The target is a DUF1090 domain-containing protein from Proteus.

Target sequence: MKKYIFTAIILSLTASYASAETAVNGCDIKKQNIQRQIDYAKMHGNQYRVQGLERALNKVERYCTPEKVVEDTRLELREKQLEVKERELELKEAQLKGERDKITKREDKLAQAKAELKAAEEELELLTKK

Starting nanobody, numbered sequentially along the chain: QVQLVESGGGLVQAGGSLRLSCAASGFTFRFRPMGWYRQAPGKQRELVAAISSDGSADYGDSVKGRFTISRGNAKNTVYLQMNSLSVEDTAVYYCARPLRVDIISLYYGEYVYWGQGTQVTVSS

The two are predicted to dock like this:
């Protein structure tokens, strides 16, 4: 369902932690996000969601490590790198075929993929050296 | 574009077995955890099983011991083997992929891509 792409709010949720000057622990960010959603679900009386979120919080508390969060972030980064390469190939194909209508569309998609790559690089930097 | 296509549903007698498949495309499958959800008529959608990128699996209490999630990374496919089926397993089954690489998103029931679902009907 495409209309939940605004839930790239996930990026805005990660940006809602207060300060980059504190030691950034990716597991702490996950716990905070889950707790926020538990509070919201309780406020709306959604007992099934509260139970599921409490299970998720328990798994993070027991099994999350900052190293695993960094590893997951590196995988996300690698996927964004692959997406940029794919968009570059699509643009080159449109250029070679002289498909003027598609060239602009492919340029826009490439620019979007590059912006997403930059955001993933910034997230990884925050988790590893900030 | 992310696409998830479920198959393998159908009508089965109680006590029987089915194997569901989900063909995935539009993303790097081996990097992503995957899951199966189900929604029975009049009920909320619930997580049935989840599998991490490295193959570690987790199950809902009602299916633990009867269902097995697995993945074939070479085929970009996730599977759900369902054994000892009962009428309570009747539902539409959905393949799911989280928006991010983090498997925890599957437990939210939000922030995932879903397929169109495949019907499983268990007759007594």
């Amino acid at each position: 369902m495409k209309k939940y792409i605004f839930t790239a709010i996930i990026l805005s949720l990660t940006a809602s932690y207060a300060s980059a000057e504190t030691a950034v622990n990716g597991c702490d960010i996950k716990k905070q996000n889950i707790q926020r959603q538990i509070d919201y679900a309780k406020m709306h009386g959604n007992q099934y969601r509260v139970q599921g979120l409490e299970r998720a919080l328990n798994k993070v508390e027991r099994y999350c490590t900052p190293e695993k969060v960094v590893e997951d972030t590196r995988l996300e980064l690698r996927e964004k790198q692959l997406e940029v390469k794919e968009r570059e190939l699509e643009l080159k194909e449109a250029q070679l075929k002289g498909e003027r209508d598609k060239i602009t569309k492919r340029e826009d998609k490439l620019a979007q993929a590059k912006a997403e790559l930059k955001a993933a690089e910034e997230e990884l930097e925050l988790l590893t050296k900030k | 574009q992310v696409q998830l296509v479920e198959s393998g549903g159908g009508l089965v007698q109680a006590g029987g077995s089915l194997r569901l498949s989900c063909a995935a495309s539009g993303f790097t499958f081996r990097f992503r955890p995957m899951g199966w959800y189900r929604q029975a008529p009049g009920k909320q959608r619930e997580l049935v099983a989840a599998i991490s990128s490295d193959g570690s699996a987790d199950y809902g209490d009602s299916v633990k011991g009867r269902f097995t999630i697995s993945r074939g990374n070479a085929k970009n496919t996730v599977y759900l083997q369902m054994n000892s089926l009962s009428v309570e397993d009747t539902a539409v089954y959905y393949c799911a992929r989280p928006l991010r690489v983090d498997i925890i998103s599957l437990y939210y029931g939000e922030y995932v891509y879903w397929g169109q679902g495949t019907q499983v009907t268990v007759s007594s």

Every structure and binding outcome described here comes from computational prediction rather than measurement.

Problem: How do Ala57→Thr in the binder's CDR2 and Leu99→Lys in its CDR3 affect predicted binding?

Solution: Together they are expected to enhance affinity greatly, and this variant becomes the running best. Ala57 has no stable contact, whereas Thr57 makes a backbone hydrogen bond with target Lys59. Position 99 only grazes target Glu76 either way. The binder also shifts, bringing its framework residues Gln44 and Glu46 against target Asn46 and Tyr48. The gain may reflect this repositioning, and neither substitution can be credited alone.

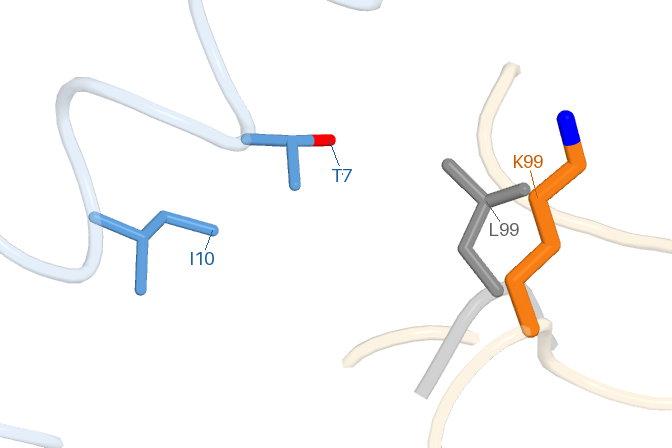
Leu99→Lys with target Thr7 and Ile10, showing the old side chain in gray, the new in orange and target residues in blue. Dashes in these pictures mark polar contacts in a single prediction; the text follows the consensus of the predictions, so the two can differ.

Problem: What follows from Asp58→Asn in CDR2 with Tyr107→Phe in CDR3?

Solution: The pair is computed to be strongly unfavorable. Asp58 forms a salt bridge with target Arg55, while neutral Asn58 offers only a hydrogen bond to target Lys59. In a shifted pose, the ring at 107 leaves target Gly52 and Leu53 for Lys59, keeping Ala56. Both the missing charge and the missing hydroxyl may contribute.

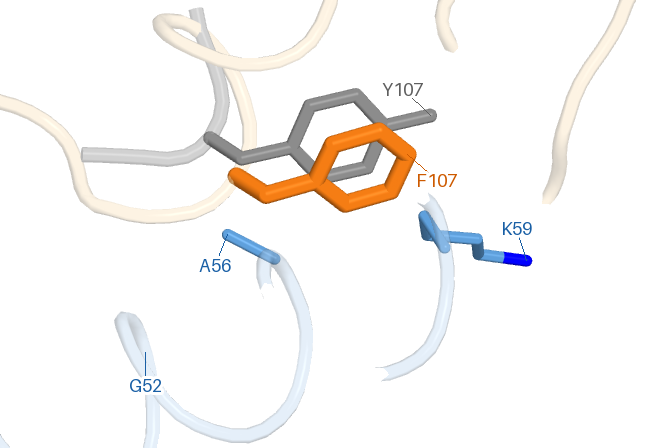
Tyr107→Phe with target Gly52, Ala56 and Lys59, the old binder overlaid on the new pose.

Problem: How does Tyr111→Gln in CDR3 compare with the running best?

Solution: It is expected to reduce affinity. Tyr111 rests against target Phe6, but glutamine finds no lasting partner, suggesting that contact between the aromatic rings is useful. Binder Thr57 also loses its hydrogen bond to target Lys59.

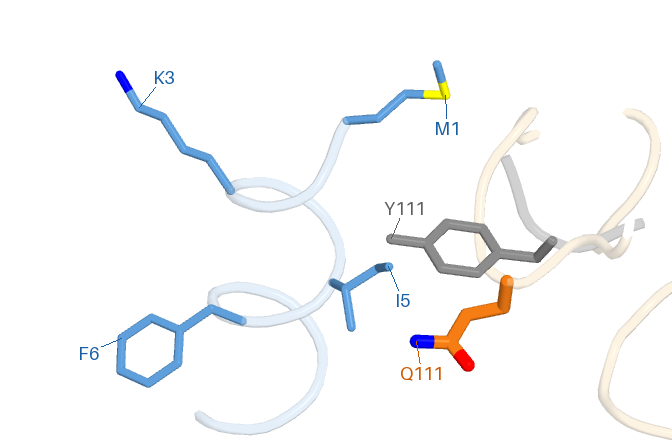
Tyr111→Gln with target Met1, Lys3, Ile5 and Phe6.

Problem: What does Tyr107→Phe do by itself?

Solution: A large reduction in affinity is expected. Tyr107 lies against Gly52, Leu53 and Ala56 on a target helix, while phenylalanine sits farther along, at Arg55, Ala56 and Lys59. Binder Thr57 and Asp58 lose contacts in that same area. The hydroxyl may help position the ring, although no hydrogen bond is identified for it.

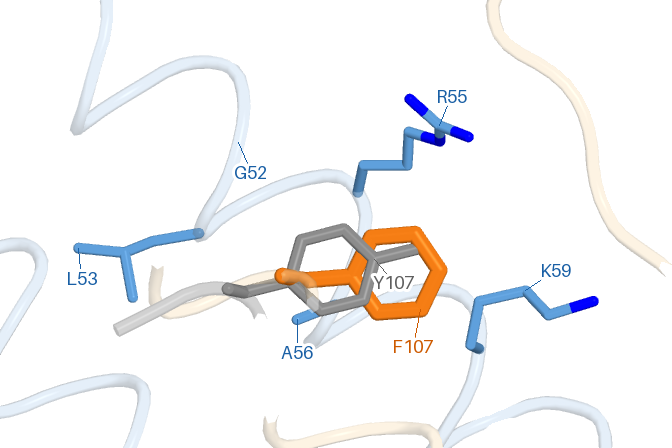
Tyr107→Phe with target Gly52, Leu53, Arg55, Ala56 and Lys59.

Problem: How does the binder fare with Asp58→Gln?

Solution: This substitution is computed to be highly unfavorable. Aspartate lies against target Arg55 and Lys59 and pairs its charge with Arg55, whereas the longer, neutral glutamine holds neither residue. Taken with the earlier asparagine variant, this suggests that the basic patch favors a negative charge.

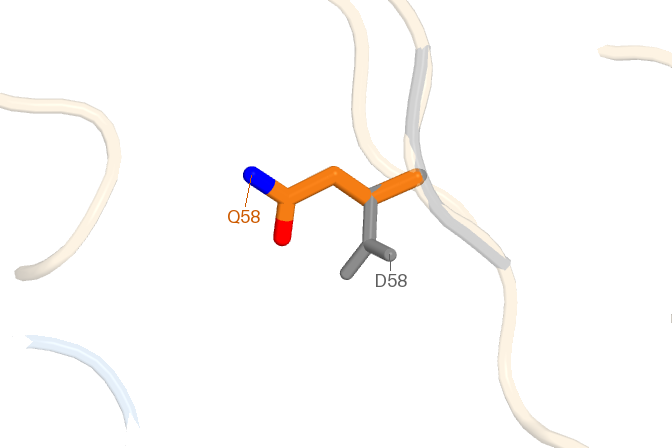
Asp58→Gln, the old binder overlaid on the new pose, with no target residue near enough to draw.

Problem: What happens when Val101→Phe in CDR3 accompanies Tyr107→Phe?

Solution: The variant is expected to reduce affinity. Phe101 keeps valine's contacts with target Asp72, Leu75 and Glu76, including the backbone hydrogen bond to Glu76. Phe107 again moves toward target Arg55 and Lys59. The penalty is smaller than for Tyr107→Phe alone, so Phe101 may compensate in part, but it is not tested separately.

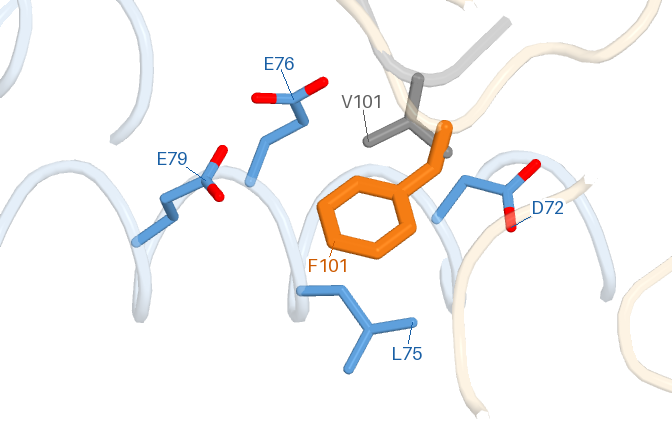
Val101→Phe with target Asp72, Leu75, Glu76 and Glu79.

Problem: What is the effect of Arg100→Ser and Ile104→Met, both in CDR3?

Solution: They are expected to reduce affinity sharply. Short, neutral serine loses arginine's salt bridge to target Glu123 and only brushes Glu76. Methionine keeps target Ala56 and Val60 and adds Lys59, but gives up the branched isoleucine's contacts with Lys30 and Ile34. Either loss could account for the result.

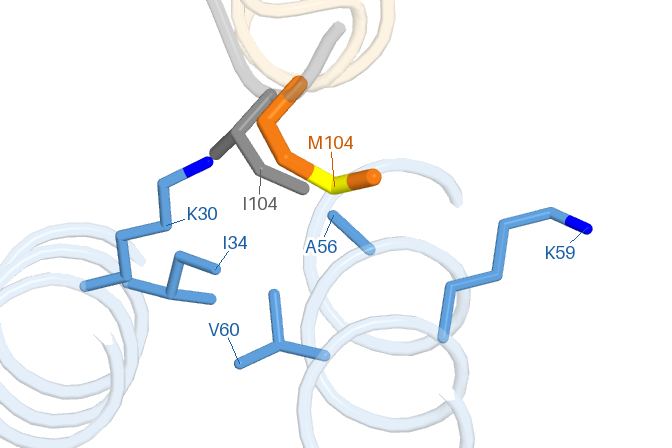
Ile104→Met with target Lys30, Ile34, Ala56, Lys59 and Val60.

Problem: How does Arg32→Gly in CDR1 combine with Asp58→Asn?

Solution: The combination is computed to be very unfavorable. In the running best, Arg32 forms salt bridges with target Glu76 and Glu79, and Asp58 with target Arg55. Removing both charges plausibly releases two anchors, but the variant cannot be placed reliably on the target, so its contacts are unknown.

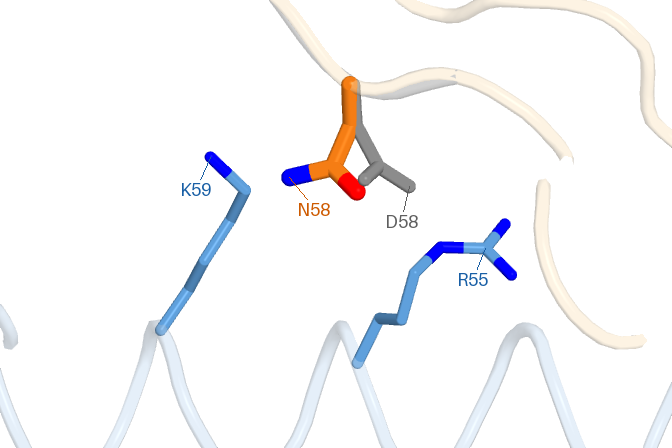
Asp58→Asn with target Arg55 and Lys59, the variant overlaid on the earlier pose.

Problem: What do Ser53→Ile in CDR2 and Tyr111→Asn do together?

Solution: Affinity is expected to fall substantially. Ser53 has no consistent partner, and isoleucine merely skims target Lys68 and Leu75. Asn111, like glutamine before it, loses the contact with target Phe6. This fits a role for the tyrosine, though the two effects cannot be separated.

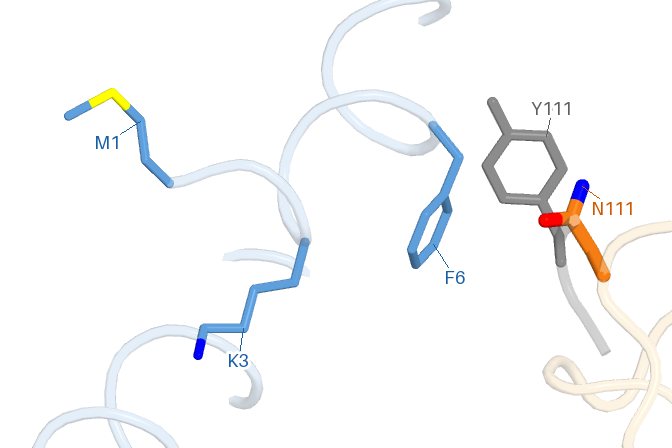
Tyr111→Asn with target Met1, Lys3 and Phe6.

Problem: How does a variant with Tyr108→Phe and Glu110→Asp in CDR3 fare?

Solution: It is computed to be favorable, and both substitutions join the running best. Phe108 retains contact with target Gln37 and Leu53 and the backbone hydrogen bond to Arg49, while exchanging target Phe6 for Asn33 and Ile34. The shorter Asp110 preserves the salt bridge to target Arg49. A less polar ring may fit better against Ile34 and Leu53, but either substitution could supply the gain.

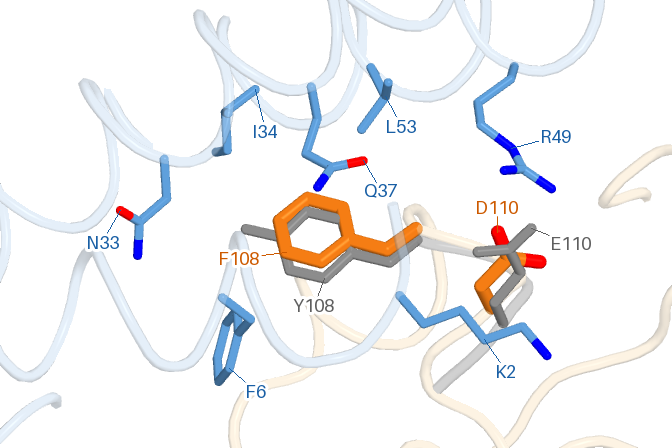
Tyr108→Phe and Glu110→Asp with target Phe6, Asn33, Ile34, Gln37, Arg49 and Leu53.

Problem: What results from Asp102→Gly in CDR3?

Solution: It is expected to reduce affinity greatly. Asp102 forms a salt bridge with target Lys30, despite lying near the like charge of target Asp72. Glycine removes the charge and may loosen the loop, apparently costing more than any relief from repulsion. No dependable bound arrangement emerges to confirm this.

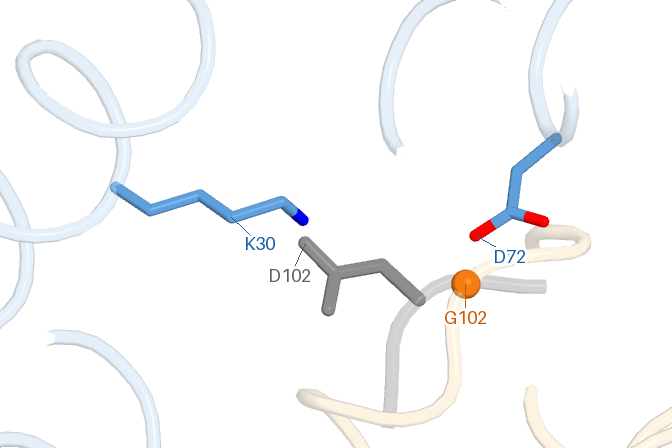
Asp102→Gly with target Lys30 and Asp72.

Problem: What does Phe31→Ile in CDR1 do to predicted binding?

Solution: This substitution is expected to enhance affinity and is carried forward. Phenylalanine contacts target Leu75, whereas isoleucine lies against target Glu79. Binder Thr28 gains a hydrogen bond to that glutamate as binder Arg32 loses its salt bridge to it. The smaller side chain may let the loop settle better on the helix.

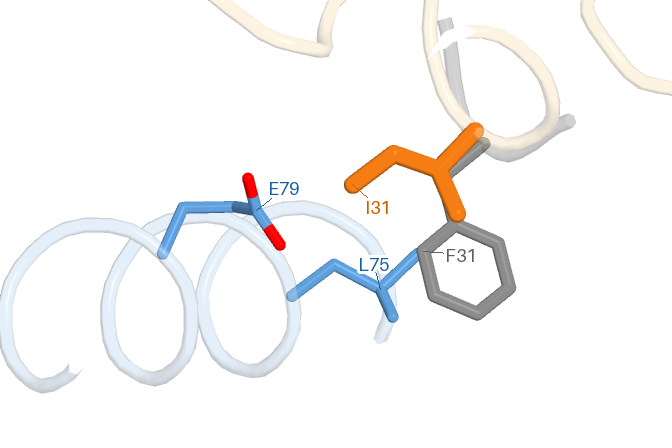
Phe31→Ile with target Leu75 and Glu79.

Problem: How do Arg32→Lys and Tyr111→Ile compare with the running best?

Solution: They are computed to be markedly unfavorable. Lysine remains positive and touches target Glu79, yet lacks arginine's salt bridge to Glu76. Ile111 loses tyrosine's faint contacts with target Ile5 and Gln37. Arginine's reach and broad charged group may matter, although the change at 111 could share the cost.

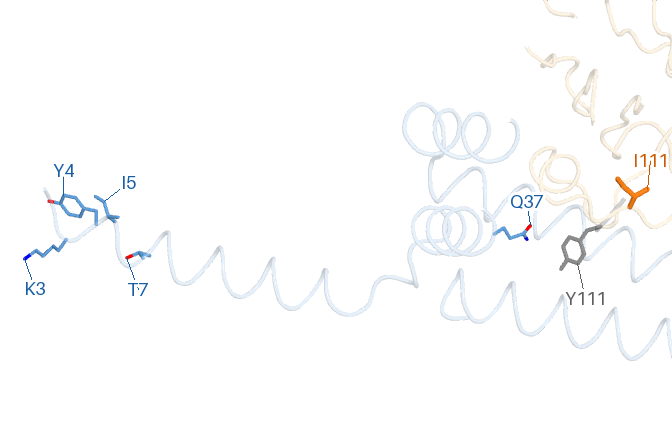
Tyr111→Ile with target Lys3, Tyr4, Ile5, Thr7 and Gln37.

Problem: What comes of pairing Tyr59→Phe in CDR2 with Tyr107→Asn?

Solution: A steep drop in affinity is expected, and the binder adopts a different pose. Position 59 loses its backbone hydrogen bond to target Arg55 and only grazes Tyr48. Asn107 leaves target Gly52 and Ala56 for marginal contact with Ile10. Asparagine may be too small to replace the ring, while the lost backbone bond probably reflects the overall movement.

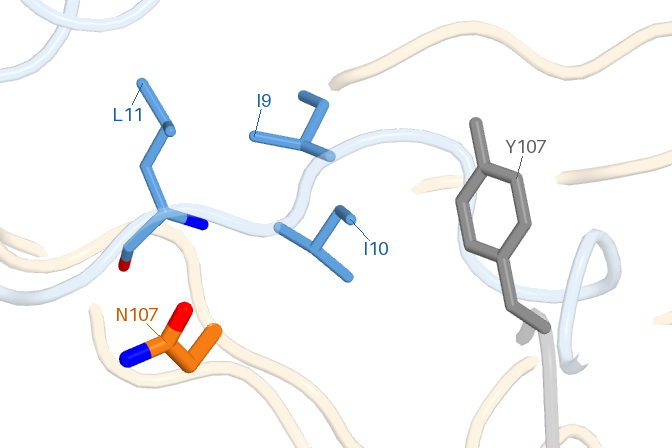
Tyr107→Asn with target Ile9, Ile10 and Leu11, the old binder overlaid on the new pose.

Problem: What is the outcome of Phe108→Val with Tyr111→Phe?

Solution: The variant is computed to be strongly unfavorable. In a shifted pose, valine keeps only target Leu53, losing Asn33, Ile34, Gln37 and the backbone hydrogen bond to Arg49. Phe111 lacks even tyrosine's light contacts. Valine seems too short to span this surface, though its effect is not isolated.

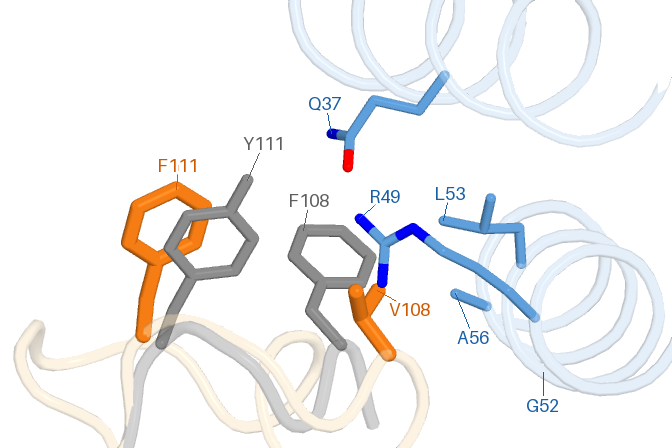
Phe108→Val and Tyr111→Phe with target Gln37, Arg49 and Leu53, the old binder overlaid on the new pose.

Problem: How does the binder respond to Arg32→Glu and Tyr107→Arg?

Solution: These substitutions are expected to reduce affinity severely. Glutamate reverses the charge that pairs with target Glu76. Arginine replaces the ring on target Gly52 and Ala56 with a positive charge near Arg55 and Lys59. Repulsion at both sites is plausible, but the variant's placement is too uncertain to assign contacts.

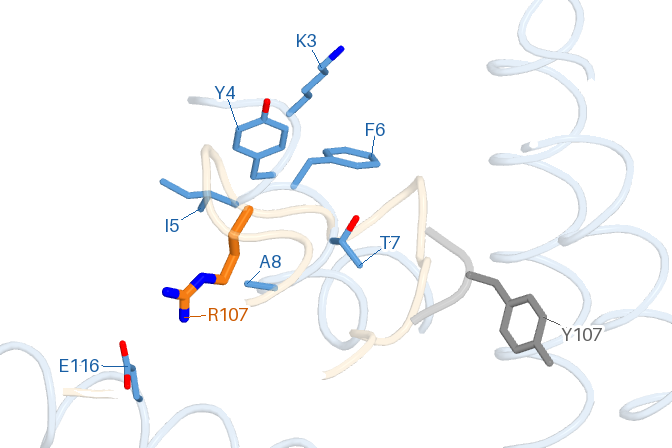
Tyr107→Arg with target Lys3 through Ala8 and Glu116, the variant overlaid on the earlier pose.

The best design overall carries Phe31→Ile, Ala57→Thr, Leu99→Lys, Tyr108→Phe and Glu110→Asp. Its interface is confidently predicted, and its expected affinity is much higher than that of the start.

Final sequence: QVQLVESGGGLVQAGGSLRLSCAASGFTFRIRPMGWYRQAPGKQRELVAAISSDGSTDYGDSVKGRFTISRGNAKNTVYLQMNSLSVEDTAVYYCARPKRVDIISLYFGDYVYWGQGTQVTVSS

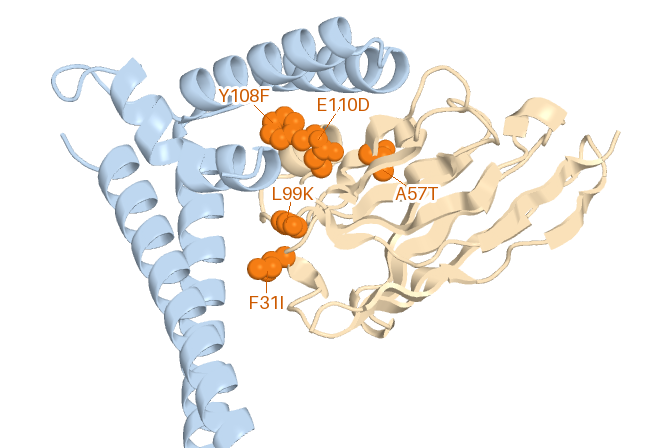
The final complex, with the target pale blue, the binder pale orange and side chains that differ from the start as orange spheres.

The predictions favor a binder that matches the target's charged patches: Arg32 facing target Glu76, Asp58 facing target Arg55, Arg100 facing target Glu123 and Asp102 facing target Lys30. Single substitutions support the two aspartates, while evidence for the arginines comes from paired changes.

They also favor close packing on the target's helices. Binder Tyr107, with its hydroxyl, covers target Gly52 and Ala56, and the large nonpolar Phe108 spans target Asn33, Ile34, Gln37 and Leu53. Branched Ile104 meets target Lys30, Ile34 and Val60, a hydrophobic residue at 101 lies by target Leu75, and isoleucine is preferred to phenylalanine at 31. Binder Thr57 with Lys99, and Asp110 with Phe108, are supported only as pairs.

The computed results argue against neutralizing or reversing the binder's anchoring charges, shrinking position 108, or replacing Tyr107, even with phenylalanine. They also favor keeping Tyr111, although its light contacts do not fully explain why.